Biochemist: The target is a sugar transporter from Pedobacter, possibly just one domain of it: MKKTALVFVFMFFNYIAFAQLEKPITWSYQATRVNKTEAILYLKAKLDRNWHVYAQNIKSDAMRMRFTFSPSKDFILVGKTEEPQPIKKYDKTVKLDLAYFEKEVVFKQRIKLNKASTIVKTKVEFMVCNDKQCLPSDEIMLSILVK

The starting design is a 94-residue minibinder: GELFESAAEARRLLRRELSREELRRAARRIRRRLREIAPEEAELVDSPEVVEELFAAPLGGDFDSALSSPERRRRLRRPWRKIAGFLYTFLKQQ

The two are predicted to dock like this:
């Protein structure tokens, strides 16, 4: 009885740990050529219910989103990565104005092409939180075909 | 603005909000996490003062102002970004 109960408790804790490894954000992307020399990259984040991802322009270096494009002779970045209007909220715990997105968000990056077709690579650093917890900062590499 | 003006101010808040036992437990968890993702850099987290600086960084929002050592700033920046969510969660649960 006691040994069976201890094993059951241990298995329960391990189950919770596995459930906490599920990622509440999914990234996708698309490129749309505007003309012979210009294209727009669309980068989409879809969030699970009750999760949010922090915007680019907040003071927390650890929480803010950051796009880092790999240098290439095939294209030139035009302007910064654009985002829609975020939700803004003062957070009393960290005493910061924070800005974030829920449900889904699309970022746009304009580029000028020096070649008819290329692959644009970008690293996206981000942090997702819900009301109870924040996951560790994460990063992904996106390889975007533009043709 | 809305950030603490100094690391000392942030550390004072942490000591007011957390017991010494809670800080020690958090420090052990932070070192364990650092060893998993940056084992060589985890050796730089070798004193309670460094742990307090790492806790202060999320509250200050500015990594460079929170850490006193240039070597720690240079080597811990990337690992710190990976543990900051854990530190923020810990603070929210207090």
């Amino acid at each position: 009885m006691k040994k069976t109960a201890l094993v059951f408790v241990f298995m329960f804790f391990n189950y919770i740990a596995f459930a906490q490894l599920e990622k509440p954000i999914t990234w996708s992307y698309q490129a749309t050529r505007v003309n012979k020399t210009e294209a727009i990259l669309y980068l989409k984040a879809k969030l699970d219910r009750n999760w949010h991802v922090y915007a680019q322009n907040i003071k927390s270096d650890a929480m803010r989103m950051r796009f880092t494009f790999s240098p290439s002779k095939d294209f030139i970045l035009v302007g910064k990565t654009e985002e829609p209007q975020p939700i803004k909220k003062y957070d009393k715990t960290v005493k910061l104005d924070l800005a974030y997105f829920e449900k889904e968000v699309v970022f746009k990056q304009r580029i000028k092409l020096n070649k008819a077709s290329t692959i644009v690579k970008t690293k996206v650093e981000f942090m997702v939180c819900n009301d109870k917890q924040c996951l560790p900062s994460d990063e992904i590499m996106l390889s975007i075909l533009v043709k | 603005g809305e950030l603490f003006e100094s690391a000392a101010e942030a550390r004072r808040l942490l000591r007011r909000e957390l017991s010494r036992e809670e800080l020690r437990r958090a420090a052990r968890r932070i070192r364990r996490r650092l060893r998993e993702i940056a084992p060589e850099e985890a050796e730089l987290v070798d004193s309670p003062e460094v742990v307090e600086e790492l806790f202060a960084a999320p509250l200050g929002g500015d990594f460079d102002s929170a850490l006193s050592s240039p070597e720690r700033r240079r080597r811990l920046r990337r690992p710190w970004r990976k543990i900051a969510g854990f530190l923020y969660t810990f603070l929210k649960q207090q």

What does the site look like?

Structural biologist: It spans strands and loops in three main stretches of the target: Lys59 to Arg66, Tyr90 to Asp97, and Glu125 to Asp138. Charged residues lie among hydrophobic ones such as Met63, Val94 and Leu96. Every structure and binding effect here is computed rather than measured.

Biochemist: Does L91H+K92L weaken the interaction with the target?

Structural biologist: Yes, it is predicted to. Both changes lie in the binder's helix 5, where one replaces a hydrophobic side chain and the other removes a positive charge. Neither the start nor this variant can be placed reliably on the target, so contacts offer no explanation. The start remains the parent, meaning the best design so far.

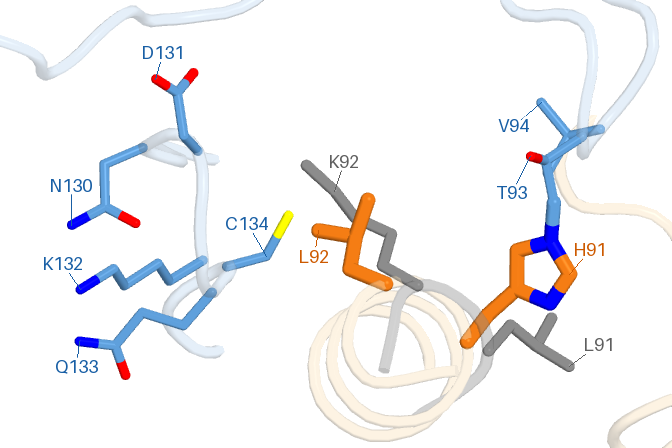
L91H+K92L is shown with old side chains in gray, new ones in orange, and target residues, including Thr93, Val94 and Asp131, in blue. The close-ups each come from a single predicted structure, whose polar contacts are dashed; a bond that most other predictions lack is treated as absent in the text.

Biochemist: Is the R81S+K82H variant a stronger binder than the parent?

Structural biologist: No, it is modelled as weaker. Helix 5 gives up two long, basic side chains for shorter, largely neutral ones. The binding geometry is still uncertain, and either change could be responsible.

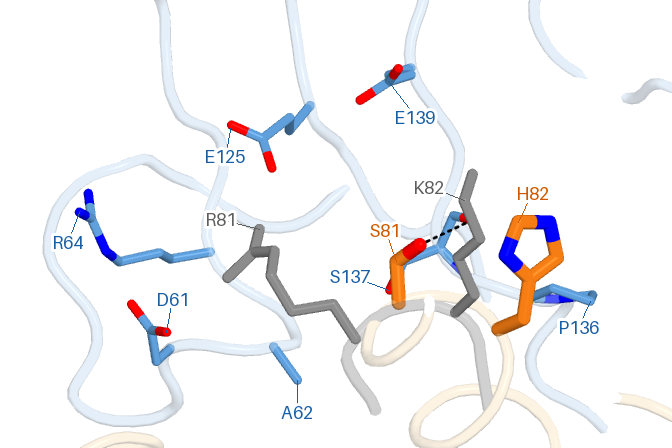
R81S+K82H is shown with target residues including Asp61, Glu125 and Ser137.

Biochemist: How would you characterise the effect of E2R?

Structural biologist: Neutral: predicted binding is about the same. The new arginine, in a binder loop, only grazes the target's Lys59 and Lys95, neither a natural partner for a positive charge. The change is not kept.

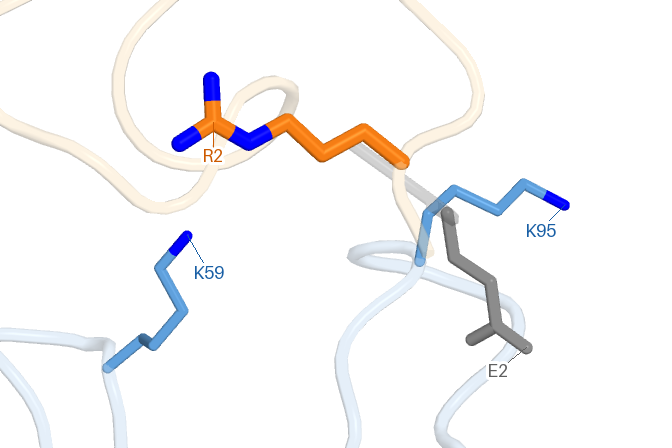
E2R is shown near target Lys59 and Lys95, with the old binder laid onto the new pose.

Biochemist: In which direction does R77D+Q93R shift affinity?

Structural biologist: Downward; affinity is expected to drop. The pair reverses one charge in helix 5 and adds another. With no dependable pose before or after, the cause stays open.

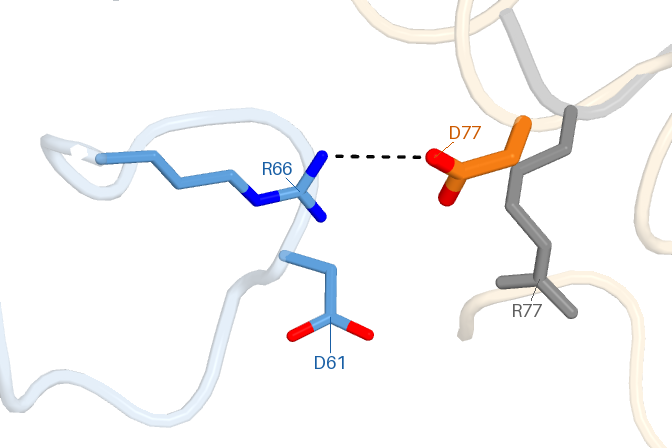
R77D is shown with target Asp61 and Arg66.

Biochemist: Quick question: does P58W+G85Y make it bind better?

Structural biologist: No, it is predicted to bind worse. Large aromatic rings replace a proline in helix 4 and a glycine in helix 5. That bulk may be hard to accommodate, but there is no trustworthy pose to show it.

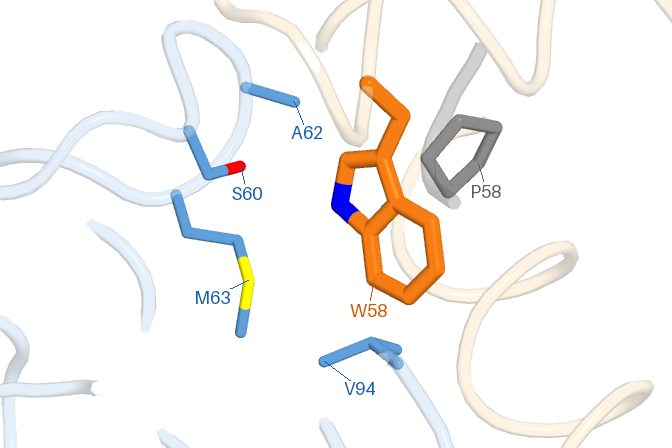
P58W is shown with target Ser60, Ala62, Met63 and Val94.

Biochemist: Does L3E+L13Y weaken the interaction?

Structural biologist: No, the modelled interaction tightens, and the binder now takes a defined pose. Its loop residue Glu3 rests against the target's Leu96 and Asp97 and hydrogen-bonds to the Asp97 backbone, despite their like charges. In helix 1, Tyr13 lies against target Lys95 and hydrogen-bonds to the backbone of target Thr93. Either change could contribute, and both pass into the new parent.

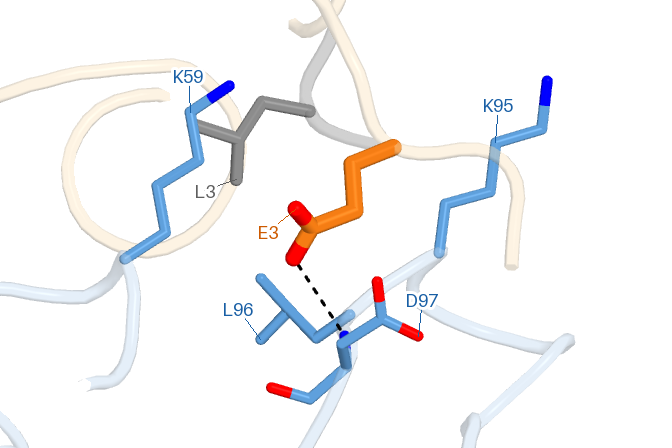
L3E is shown with target Lys59, Lys95, Leu96 and Asp97.

Biochemist: Is the F86A variant stronger than that parent?

Structural biologist: No, it is predicted to be equivalent. Phe86 in helix 5 only brushes target Cys134, and alanine makes no lasting contact. Binder Arg77 gains a salt bridge to target Asp61, while binder Pro58 and Leu59 lose contacts with target Ser60 and Leu96. These shifts may cancel out, and the parent keeps Phe86.

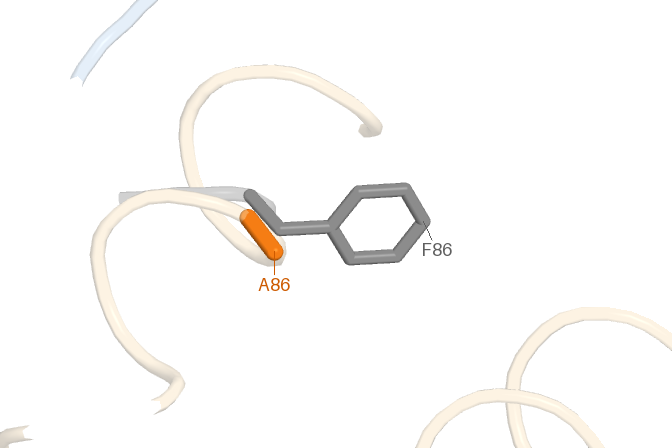
F86A is shown with no target residue close enough to draw.

Biochemist: What is the effect of E3I on binding?

Structural biologist: Unfavourable: computed binding suffers, and the pose becomes uncertain again. Isoleucine's side chain cannot make glutamate's hydrogen bond to the target's Asp97 backbone. The start, with leucine here, also lacks a clear pose, which suggests that hydrophobic packing alone is not enough at this position. Glu3 stays.

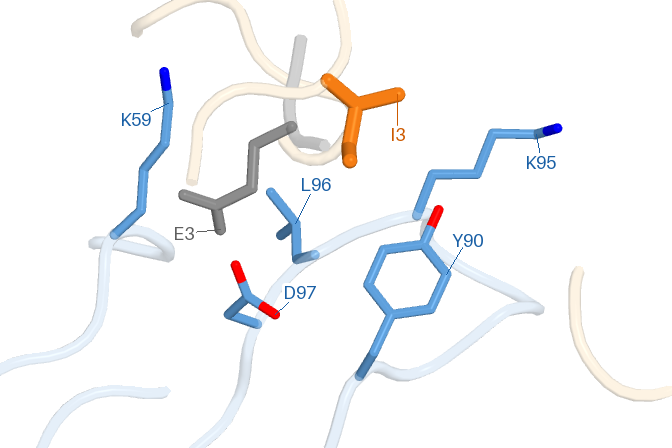
E3I is shown with target residues including Lys59, Leu96 and Asp97.

Biochemist: Which way does G60I move affinity?

Structural biologist: Upward; predicted affinity rises sharply. Gly60 in helix 4 skims target Lys59, and isoleucine adds only a light touch on target Leu96, too little to explain the gain. Elsewhere, binder Glu3 gains a salt bridge to target Lys59, and binder Gly61 pairs backbone to backbone with target Asp61, though some contacts at the binder's N-terminus go. Replacing a flexible glycine may settle this segment into a better position. This variant becomes the parent.

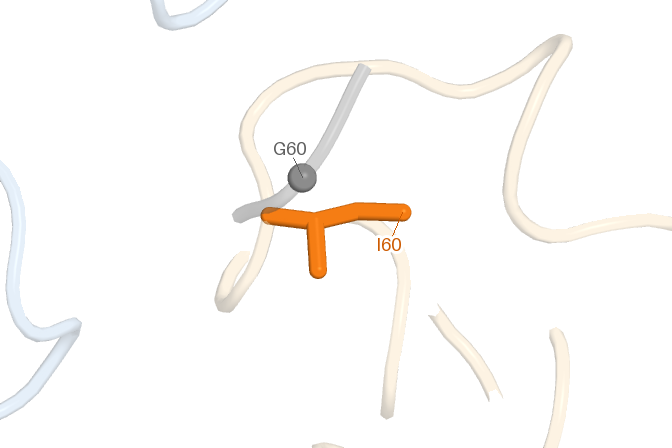
G60I is shown with no target residue near enough to include.

Biochemist: Does L59A make it bind better?

Structural biologist: No, it is expected to bind worse. Leu59 in helix 4 sits against target Val94, whereas alanine scarcely reaches that residue or the nearby Leu96. The shorter side chain probably leaves this hydrophobic patch poorly covered. Binder Lys92 also shifts from target Gln133 and Cys134 toward Thr93 and Asn130. Leu59 is retained.

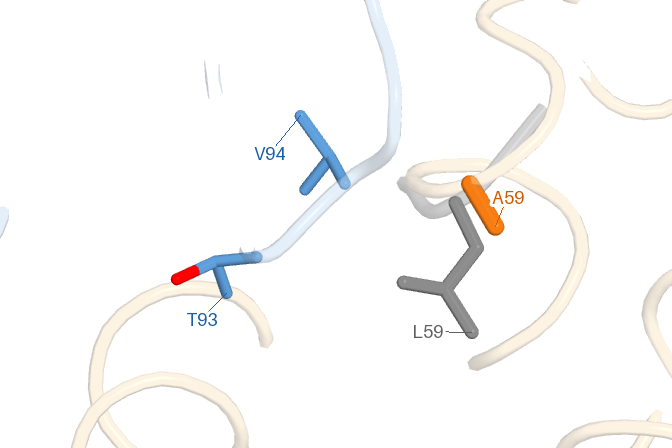
L59A is shown with target Thr93 and Val94.

Biochemist: Does F4Q weaken the interaction?

Structural biologist: Yes, the predicted loss is large. The binder's loop residue Phe4 lies against target Lys95, whose long aliphatic stem suits an aromatic ring, while glutamine finds no stable contact. Binder Glu2 also loses its backbone hydrogen bond to target Tyr90, and binder Glu3 lets go of target Lys59 and Leu96. The ring seems to hold the whole N-terminal segment in place, and it stays.

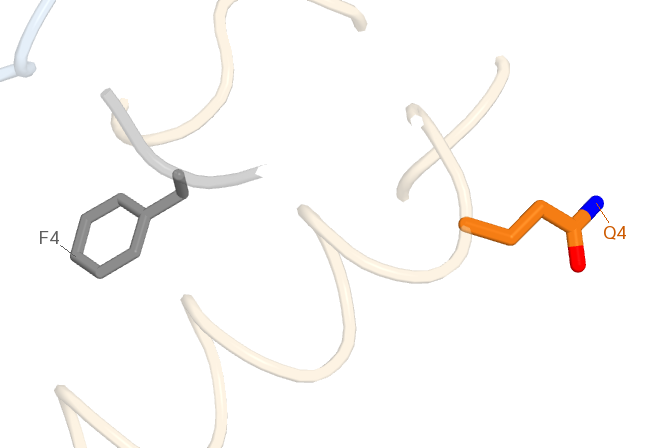
F4Q is shown with the old binder laid onto the new pose and no target residue close enough to draw.

Biochemist: Is the L91D variant a stronger binder than the parent?

Structural biologist: No, it is modelled as far weaker, with no reliable pose. Leu91 in helix 5 makes only glancing contact with target Thr93 and Val94, so lost packing hardly accounts for that. Aspartate may put a charge in a poorly hydrated spot or destabilise the helix. The earlier variant with histidine here also does worse, though it carries a second change.

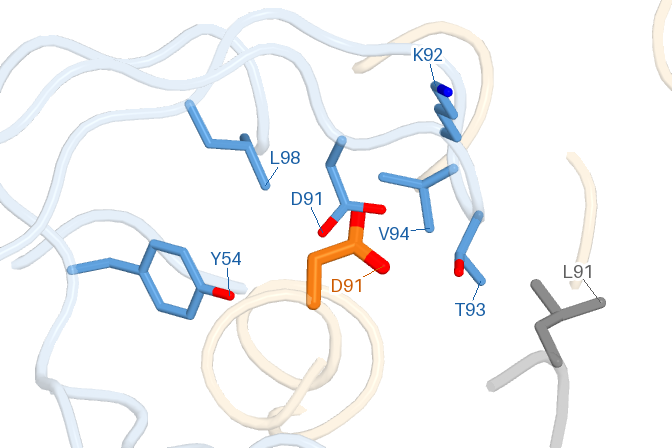
L91D is shown laid onto the earlier design's pose, with target residues including Asp91, Thr93 and Val94.

Biochemist: How would you characterise P58L+I60M?

Structural biologist: Favourable: predicted binding improves greatly. In helix 4, Pro58 only grazes target Val94 and Leu96, whereas leucine packs against Val94, a good hydrophobic match. Met60, like the isoleucine it replaces, just brushes target Lys59 and Leu96. In helix 5, Trp80 and Arg81 gain hydrogen bonds to target Asp61, and Arg81 settles against target Ala62. The two changes cannot be credited separately, and both enter the parent.

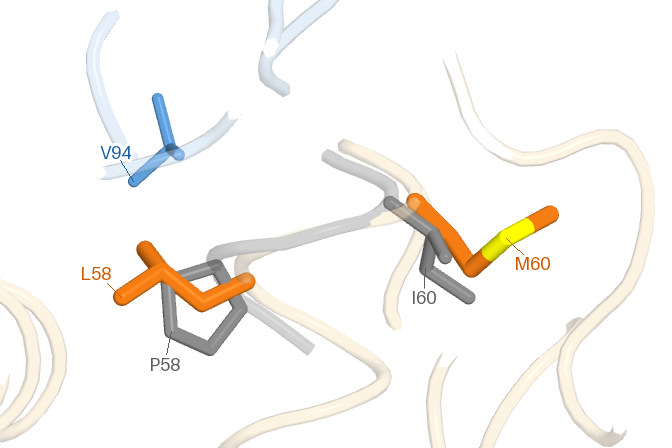
P58L+I60M is shown with target Val94.

Biochemist: In which direction does K92T shift affinity?

Structural biologist: Downward; computed affinity falls steeply. The binder's Lys92 reaches from helix 5 to lie along target Asp131 and Lys132 and hydrogen-bond to the Asp131 backbone. Threonine, probably too short for that reach, rests on target Thr93 instead. Binder Leu58 also loses its packing with target Val94, and binder Trp80 and Lys82 lose hydrogen bonds. The lysine stays.

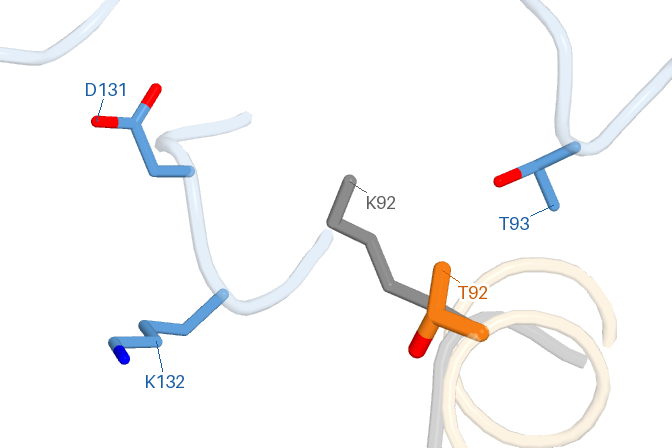
K92T is shown with target Thr93, Asp131 and Lys132.

Biochemist: Does L58W+F63N make it bind better?

Structural biologist: No, it is predicted to bind far worse. Binder Trp58 still meets target Val94 and adds Met63, but in the following binder loop, Asn63 loses the backbone hydrogen bond that Phe63 makes to target Asp61. Binder Asp62 gains contacts, while binder Gly61 and Glu3 lose hydrogen bonds. The loop may be rearranging unfavourably. Tryptophan at position 58 appears in two poorer variants, but never alone, so its share is uncertain.

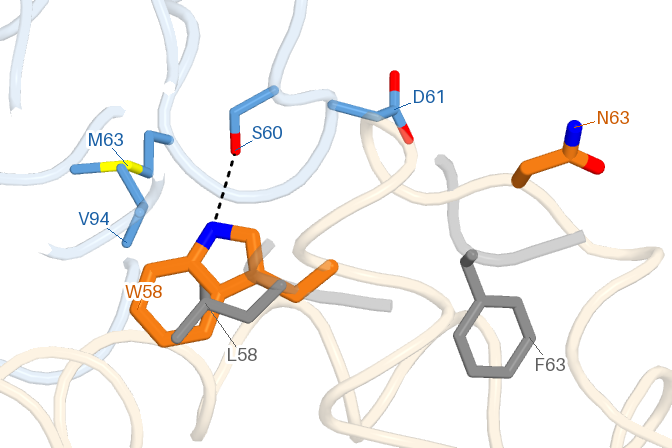
L58W+F63N is shown with target Ser60, Asp61, Met63 and Val94.

Biochemist: Which design ranks best overall?

Structural biologist: The one carrying L3E+L13Y+P58L+G60M relative to the start. It is predicted to bind far better, with a confidently modelled interface: GEEFESAAEARRYLRRELSREELRRAARRIRRRLREIAPEEAELVDSPEVVEELFAALLMGDFDSALSSPERRRRLRRPWRKIAGFLYTFLKQQ

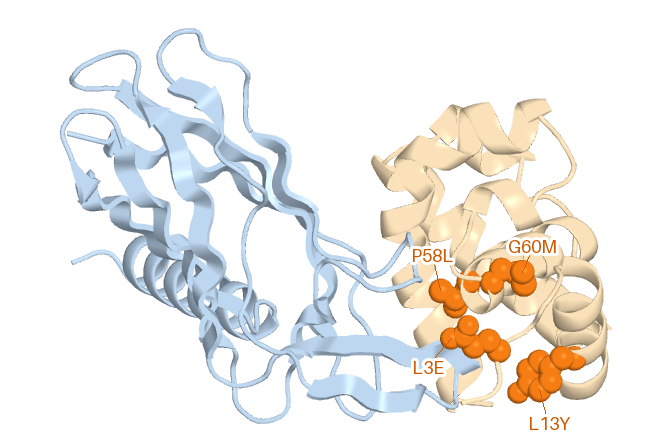
The final complex is shown with the target in pale blue, the binder in pale orange, and side chains that differ from the start as orange spheres.

Biochemist: So what does this target want from a binder?

Structural biologist: The predictions favour a binder that holds all three stretches. Near its N-terminus, that means glutamate at position 3 for target Lys59 and the Asp97 backbone, and an aromatic ring at position 4, joined by Tyr13, against target Lys95. In helix 4, they favour leucines at 58 and 59 over target Val94, and isoleucine or methionine in place of glycine at 60. The binder's next loop offers backbone hydrogen bonds to target Asp61.

In helix 5, they favour leucine at 91 and a long lysine at 92 that reaches the target's Asp131 loop. Binder Arg81 forms a salt bridge with target Glu125, and binder Tyr88 covers target Met63, Val94 and Cys134. The binder's Trp80, Lys82 and Thr89 add hydrogen bonds, though none of these five is varied alone.

The predictions argue against shortening binder positions 59 or 92, or placing isoleucine at 3, glutamine at 4 or aspartate at 91. Light contact does not make a position free to change: Phe86 tolerates alanine, yet positions 60 and 91 strongly affect predicted binding.